# Fitting a minibinder to the strand and helix of a dehydratase

The binder covered a patch of 3-dehydroquinate dehydratase from Buchnera aphidicola subsp. Acyrthosiphon pisum where a β-strand lies beside the enzyme's last helix. Nonpolar side chains, including a tryptophan, filled the middle of this surface, and polar and charged groups bordered it. All structures and outcomes described here come from a computational model, so they are plausible predictions that no experiment has checked.

Target sequence: MKNNINILLINGPNLNLLGTRETEIYGDITLPDLLKNLEKRAKKLNMSLKHIQSNAEHVLIDKIHSSRKNINYIIINPAAFTHTSIAIRDALIAVEIPFIEIHISNIYSREDFRSHSWLSDISQGVICGLGLDGYHWALETISNRLIHLK

Starting sequence of the 71-residue minibinder: SGDEAEAEELEMLENVEELFEEAAEKLQPGQKEVVIEYENEDGELMVYLRFAAEDFDFWARFFKELVARYR

In silico complex, binder last:
Amino acid sequence: MKNNINILLINGPNLNLLGTRETEIYGDITLPDLLKNLEKRAKKLNMSLKHIQSNAEHVLIDKIHSSRKNINYIIINPAAFTHTSIAIRDALIAVEIPFIEIHISNIYSREDFRSHSWLSDISQGVICGLGLDGYHWALETISNRLIHLK
Amino acid sequence: SGDEAEAEELEMLENVEELFEEAAEKLQPGQKEVVIEYENEDGELMVYLRFAAEDFDFWARFFKELVARYR
């Protein structure tokens, strides 16, 4: 019996520019480089990492819907949709897949609306302000959580 | 500049590590969640972590490992 654990990593608007802008703050690791590293780590943890990045809200919603039967856990960095998307919130509620919310967030984010999330109260956890290490942290905690449940 | 940014990052992480130690001392039976918040000298929220209290030891250990990579 194959008990592969499938993780979906969702990245919201503008995260396709990771590593190409504000590199003094976010470093020079691009999203493809990050995903490659996360895929390697997931494999060592006996998990499969699938991923999507989009600037379009409906693309992310449809991906969440299609994940109902095959995805065990979601890691989501919703970027600006964190603060604006009740629709993504409702999609996550509807599919009942547990998720961890992450933000690269750094010392330069000072707007009050960036501390307000439509997702945090329904998430299994929030990781904000650890840069790219937040992605790795989320992956590790999911592995620990699912091993503990089994 | 670069060295100063790395030293500030490490100092921030060490402060957050201390917050984990303080949270461990205050953890109550039946507590469901832990929140770790670190603000810089200007009062800006730099780190926010929220996780299930049952996962506390895992998160504390993982954070120590994170800090060690910066030392």

Strand 2 of the binder paired with the target strand at V126 to C128. Binder helix 2 lay against the target helix running from D133 to R145, and an acidic binder loop reached target R145. Each design below was made from the best design so far and compared with it. Mutations always refer to the binder.

## The paired strand and its neighbours

The first design carried M46W/Y48M, both in strand 2. Binder M46 had rested against target I107, while binder Y48 had touched target V126 and shared a backbone hydrogen bond with target C128. Predicted affinity fell, and the starting design was retained.

The tryptophan reached target I107 and Y108, and the methionine kept the strand pairing while touching target F113, V126 and C128. Across the interface, however, binder F20, F58 and L66 lost contacts with the target helix. The new side chains may have shifted the binder, though neither mutation can be blamed alone.

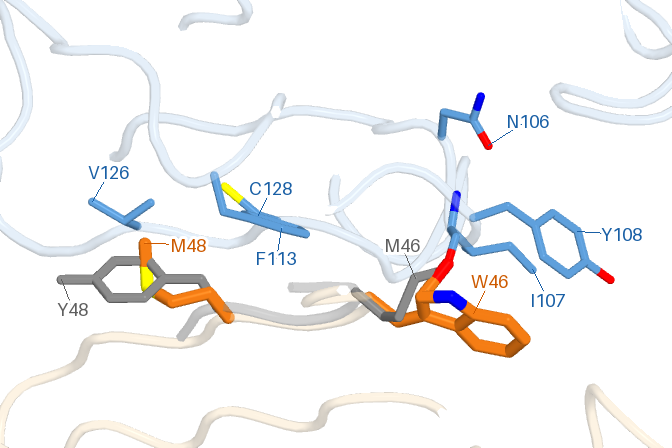
M46W/Y48M near target I107, Y108, F113, V126 and C128, with old side chains in gray, new ones in orange and target residues in blue. These views use one predicted model apiece and draw its polar contacts as dashes; the description keeps to bonds found in a majority of the models.

F58N replaced a ring in helix 2 that had lain against target E140, T141 and N144. Predicted binding was essentially unchanged, and the mutation was not kept. Of those partners, the asparagine touched only N144, which suggests that the ring's wider contact with this polar stretch was worth little.

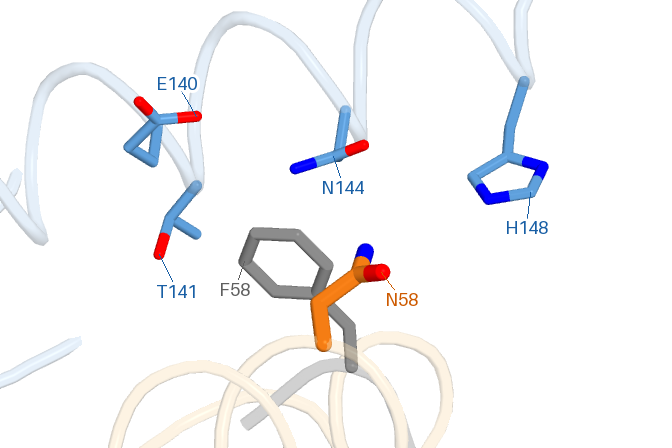
F58N beside target E140, T141, N144 and H148.

F20M/R50Y altered helix 1 and strand 2. Binder F20 had touched target W137. Binder R50 had hydrogen-bonded to target S123 and to the backbone of target S120 and S123, besides pairing with target V126. This design was a poorer predicted binder and was set aside.

The methionine made no steady contact. The tyrosine kept the backbone pairing and lay on target G125 and V126, but the other hydrogen bonds disappeared. Arginine's long side chain is well suited to donating bonds to backbone carbonyls, so its removal is a plausible cause, although F20M may have contributed.

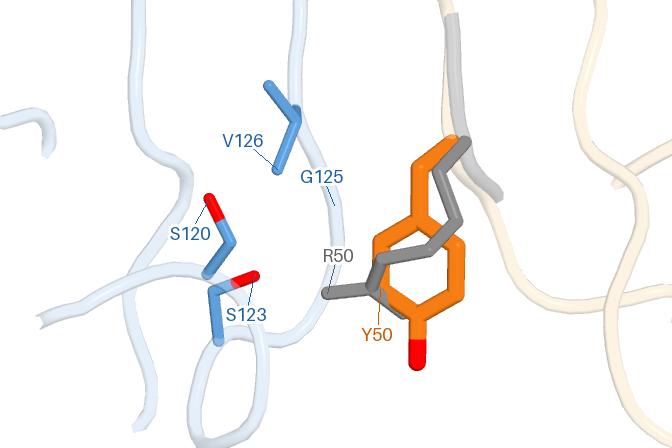
R50Y with target S120, S123, G125 and V126.

M46K put a charged side chain where methionine had met target I107. The modelled interface neither improved nor deteriorated, so methionine stayed. The lysine only grazed target Y108, C128 and G129, implying that the original contact was dispensable.

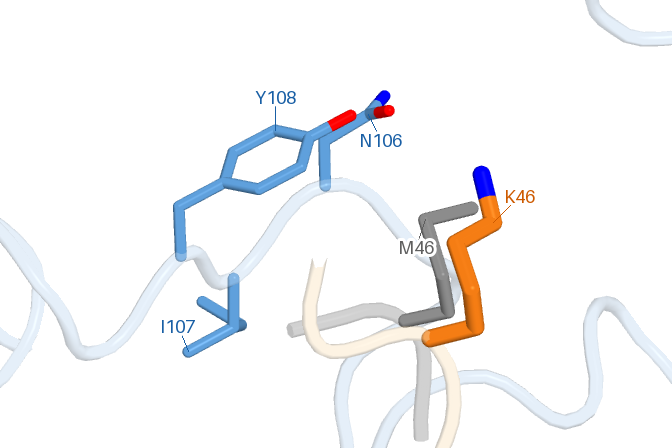
M46K near target N106, I107 and Y108.

## Helix 2 and the edge of the sheet

F63I changed a helix 2 residue that had touched target L130 and W137. Predicted affinity rose, making this the best design so far. The isoleucine kept only the contact with target W137, and no new contact explained the gain. A smaller hydrophobic side chain may simply have fitted more comfortably beside the tryptophan.

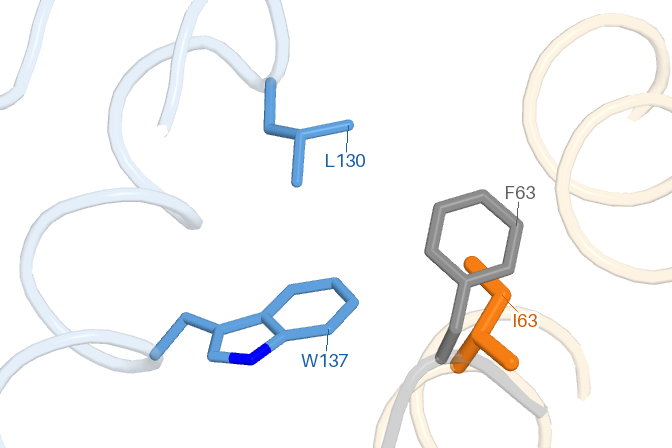
F63I with target L130 and W137.

L45P/W59Y was built on the F63I design. In a binder loop, L45 had made a backbone hydrogen bond to target N106. In helix 2, binder W59 had touched target I127 and W137 and hydrogen-bonded to target T141. Predicted affinity held level, and the pair was not carried forward.

The proline met target S109 through packing and a backbone hydrogen bond. The tyrosine still touched target W137 and bonded to target T141, so one polar aromatic residue seemed able to stand in for another.

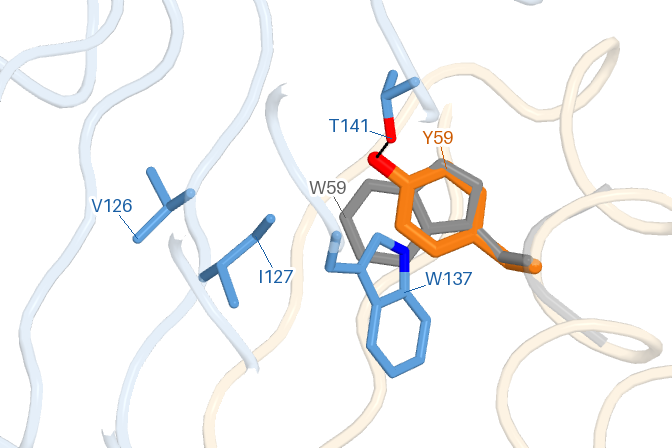
W59Y among target V126, I127, W137 and T141.

Y48P replaced the strand residue that had lain on target V126 and paired with the backbone of target C128. It was predicted to impair binding severely and was discarded. The binder could no longer be placed reliably on the target. Proline lacks a backbone amide hydrogen and distorts β-strands, so it probably broke the pairing that methionine at this position had preserved.

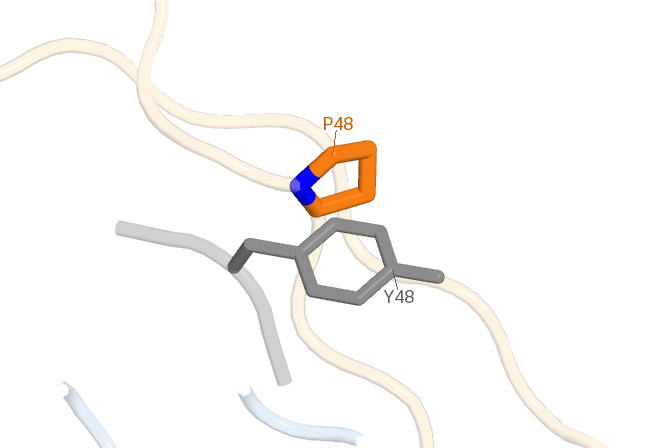
Y48P, with the previous binder superimposed on the new pose.

L45P/F58L combined changes in the loop and helix 2. Binder L45 had bonded through its backbone to target N106, and binder F58 had covered target E140, T141 and N144. The modelled interface improved, and both mutations joined F63I in the best design so far.

The proline rested on target S109, and the leucine touched only target N144. Proline may have stiffened the loop, while leucine favors helices and takes up less room than phenylalanine. Neither was tested alone, so the gain belonged to the pair.

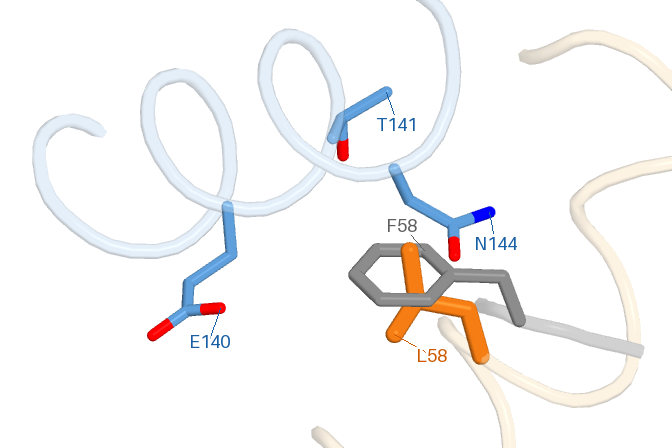
F58L against target E140, T141 and N144.

## Target T141 and the rim of the site

E9Y/W59Y involved both binder helices. Binder E9 had made no lasting target contact, whereas binder W59 had touched target I127 and W137 and bonded to target T141. The result was a slightly better predicted binder, and both mutations were kept.

Binder Y9 formed hydrogen bonds to target D133 and the backbone of target L130. Binder Y59 retained the tryptophan's contacts and also packed against target T141. The added bonds from helix 1 could account for the small gain, but this design did not separate the two effects.

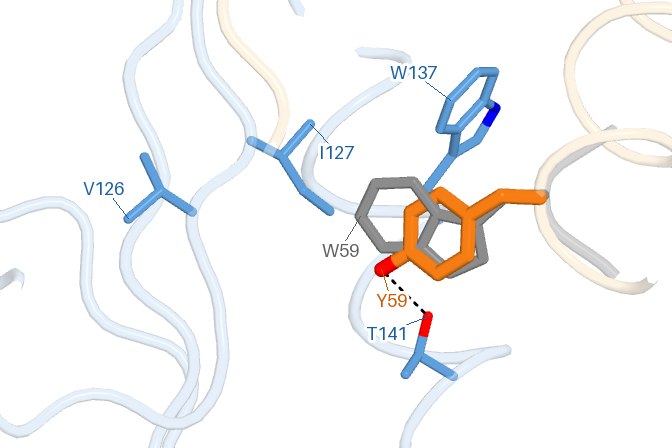
W59Y surrounded by target V126, I127, W137 and T141.

Next came M46K/Y59F. By now binder M46 only brushed target N106, C128 and G129, while binder Y59 lay against target I127, W137 and T141 and hydrogen-bonded to the threonine. Predicted affinity fell slightly, and the pair was dropped.

The lysine remained as peripheral as the methionine. Phenylalanine preserved the packing but, having no hydroxyl, lost the bond to target T141, a likely source of the small decline.

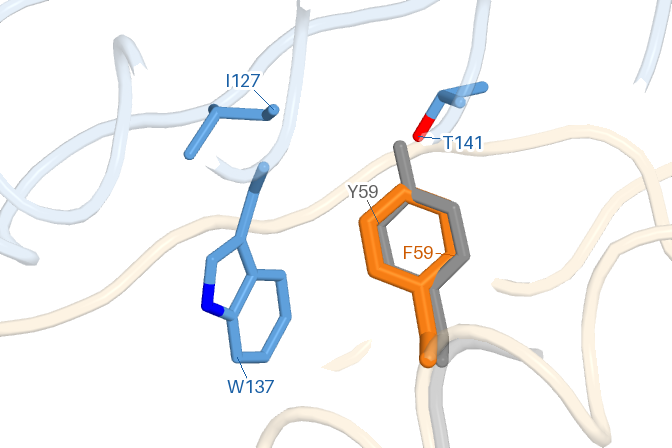
Y59F with target I127, W137 and T141.

M46K was then made alone on the same background, where methionine skimmed target N106, C128 and G129. It made no appreciable difference to predicted binding and was not adopted. The lysine made the same glancing contacts. This pointed to Y59F as the cause of the preceding decline and supported a modest role for the hydroxyl.

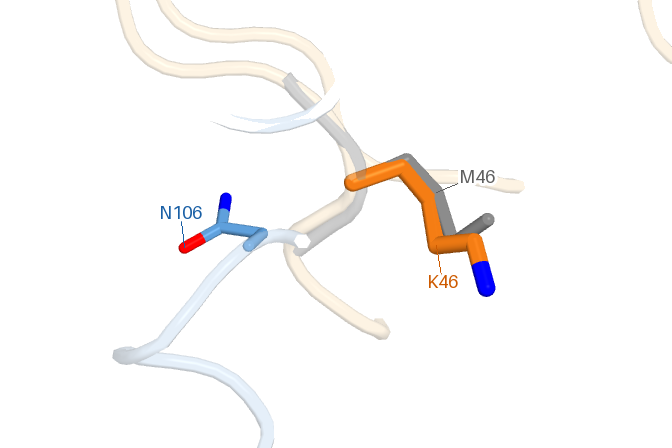
M46K beside target N106.

E18K/M46A reversed a helix 1 charge that had no steady target partner and shortened the side chain brushing target N106, C128 and G129. The design was a comparable predicted binder, leaving the best design so far in place. Binder K18 found no partner either, and the alanine grazed the same residues as before. Apparently neither side chain contributed much.

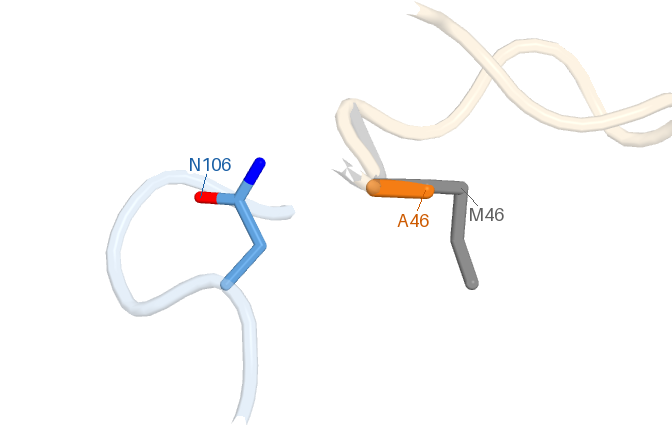
M46A beside target N106.

## The hydrophobic centre and the acidic loop

L49M/Y59K changed residues in strand 2 and helix 2 that had both touched target I127 and W137, with the tyrosine also packing against and bonding to target T141. The modelled interface deteriorated sharply, and the design was rejected.

No dependable binding pose emerged, so there were no new contacts to interpret. Burying a lysine among nonpolar groups is costly and offers a likely explanation, but the more flexible methionine could also have played a part.

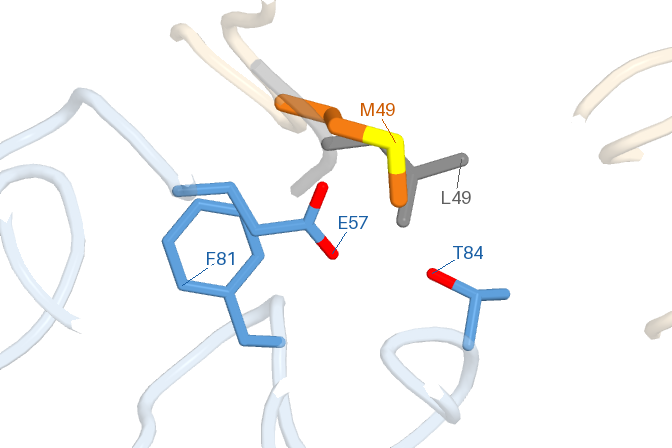
L49M near target E57, F81 and T84, with the previous binder superimposed on the new pose.

D55Y/F62M replaced a loop aspartate that had formed a salt bridge with target R145 and a helix 2 ring that had touched target W137 and E140. Predicted affinity stayed about the same, and neither mutation was retained. The tyrosine lay along target T141, N144 and R145, and the methionine kept the ring's partners. New packing may have offset the lost salt bridge.

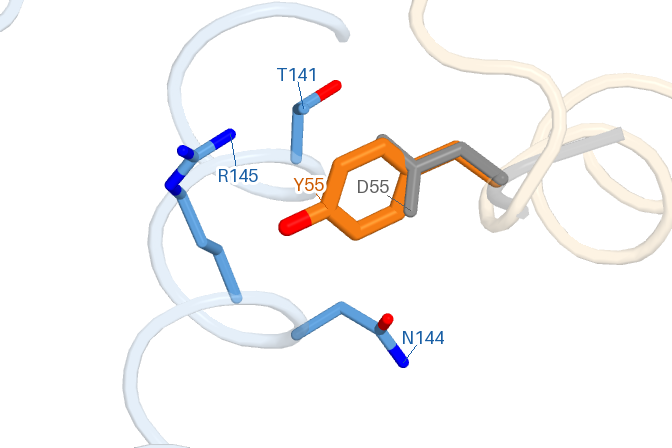
D55Y with target T141, N144 and R145.

## The interface as a whole

The best design overall carried E9Y/L45P/F58L/W59Y/F63I. It was a far better predicted binder than the starting design, and its interface was modelled with confidence.

Final sequence: SGDEAEAEYLEMLENVEELFEEAAEKLQPGQKEVVIEYENEDGEPMVYLRFAAEDFDLYARFIKELVARYR

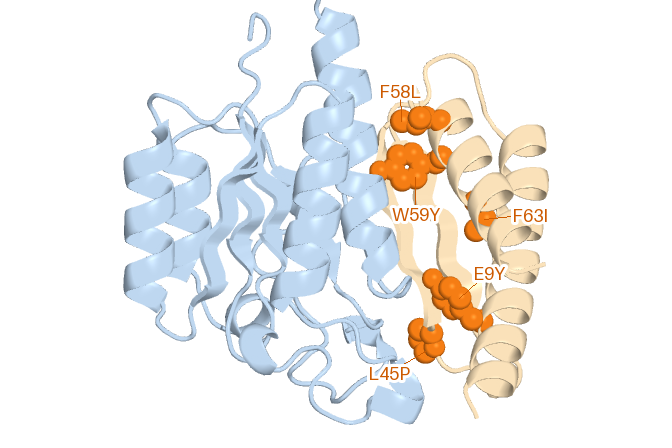
The final complex, with the target in pale blue, the binder in pale orange and side chains that differ from the start as orange spheres.

The predictions favored a binder with an unbroken strand, paired through positions 48 and 50 to target C128 and V126. Arginine at binder position 50 added hydrogen bonds to target S120 and S123. They also favored a nonpolar cover over target I127 and W137, supplied by binder L49, Y59, F62, I63 and L66. Within it, binder position 63 preferred isoleucine to phenylalanine, and position 59 suited an aromatic side chain able to hydrogen-bond to target T141.

Around this centre, the favored binder had P45 against target S109, L58 against target N144 and Y9 bonded to target D133, although each arrived as part of a pair. Binder position 46 accepted methionine, lysine or alanine, and the salt bridge from binder D55 appeared replaceable.

The predictions argued most strongly against proline in the paired strand and against L49M/Y59K, which introduced a charge at the hydrophobic centre. They also disfavored M46W/Y48M and F20M/R50Y, a reminder that keeping the backbone paired was not enough when the surrounding side chains changed.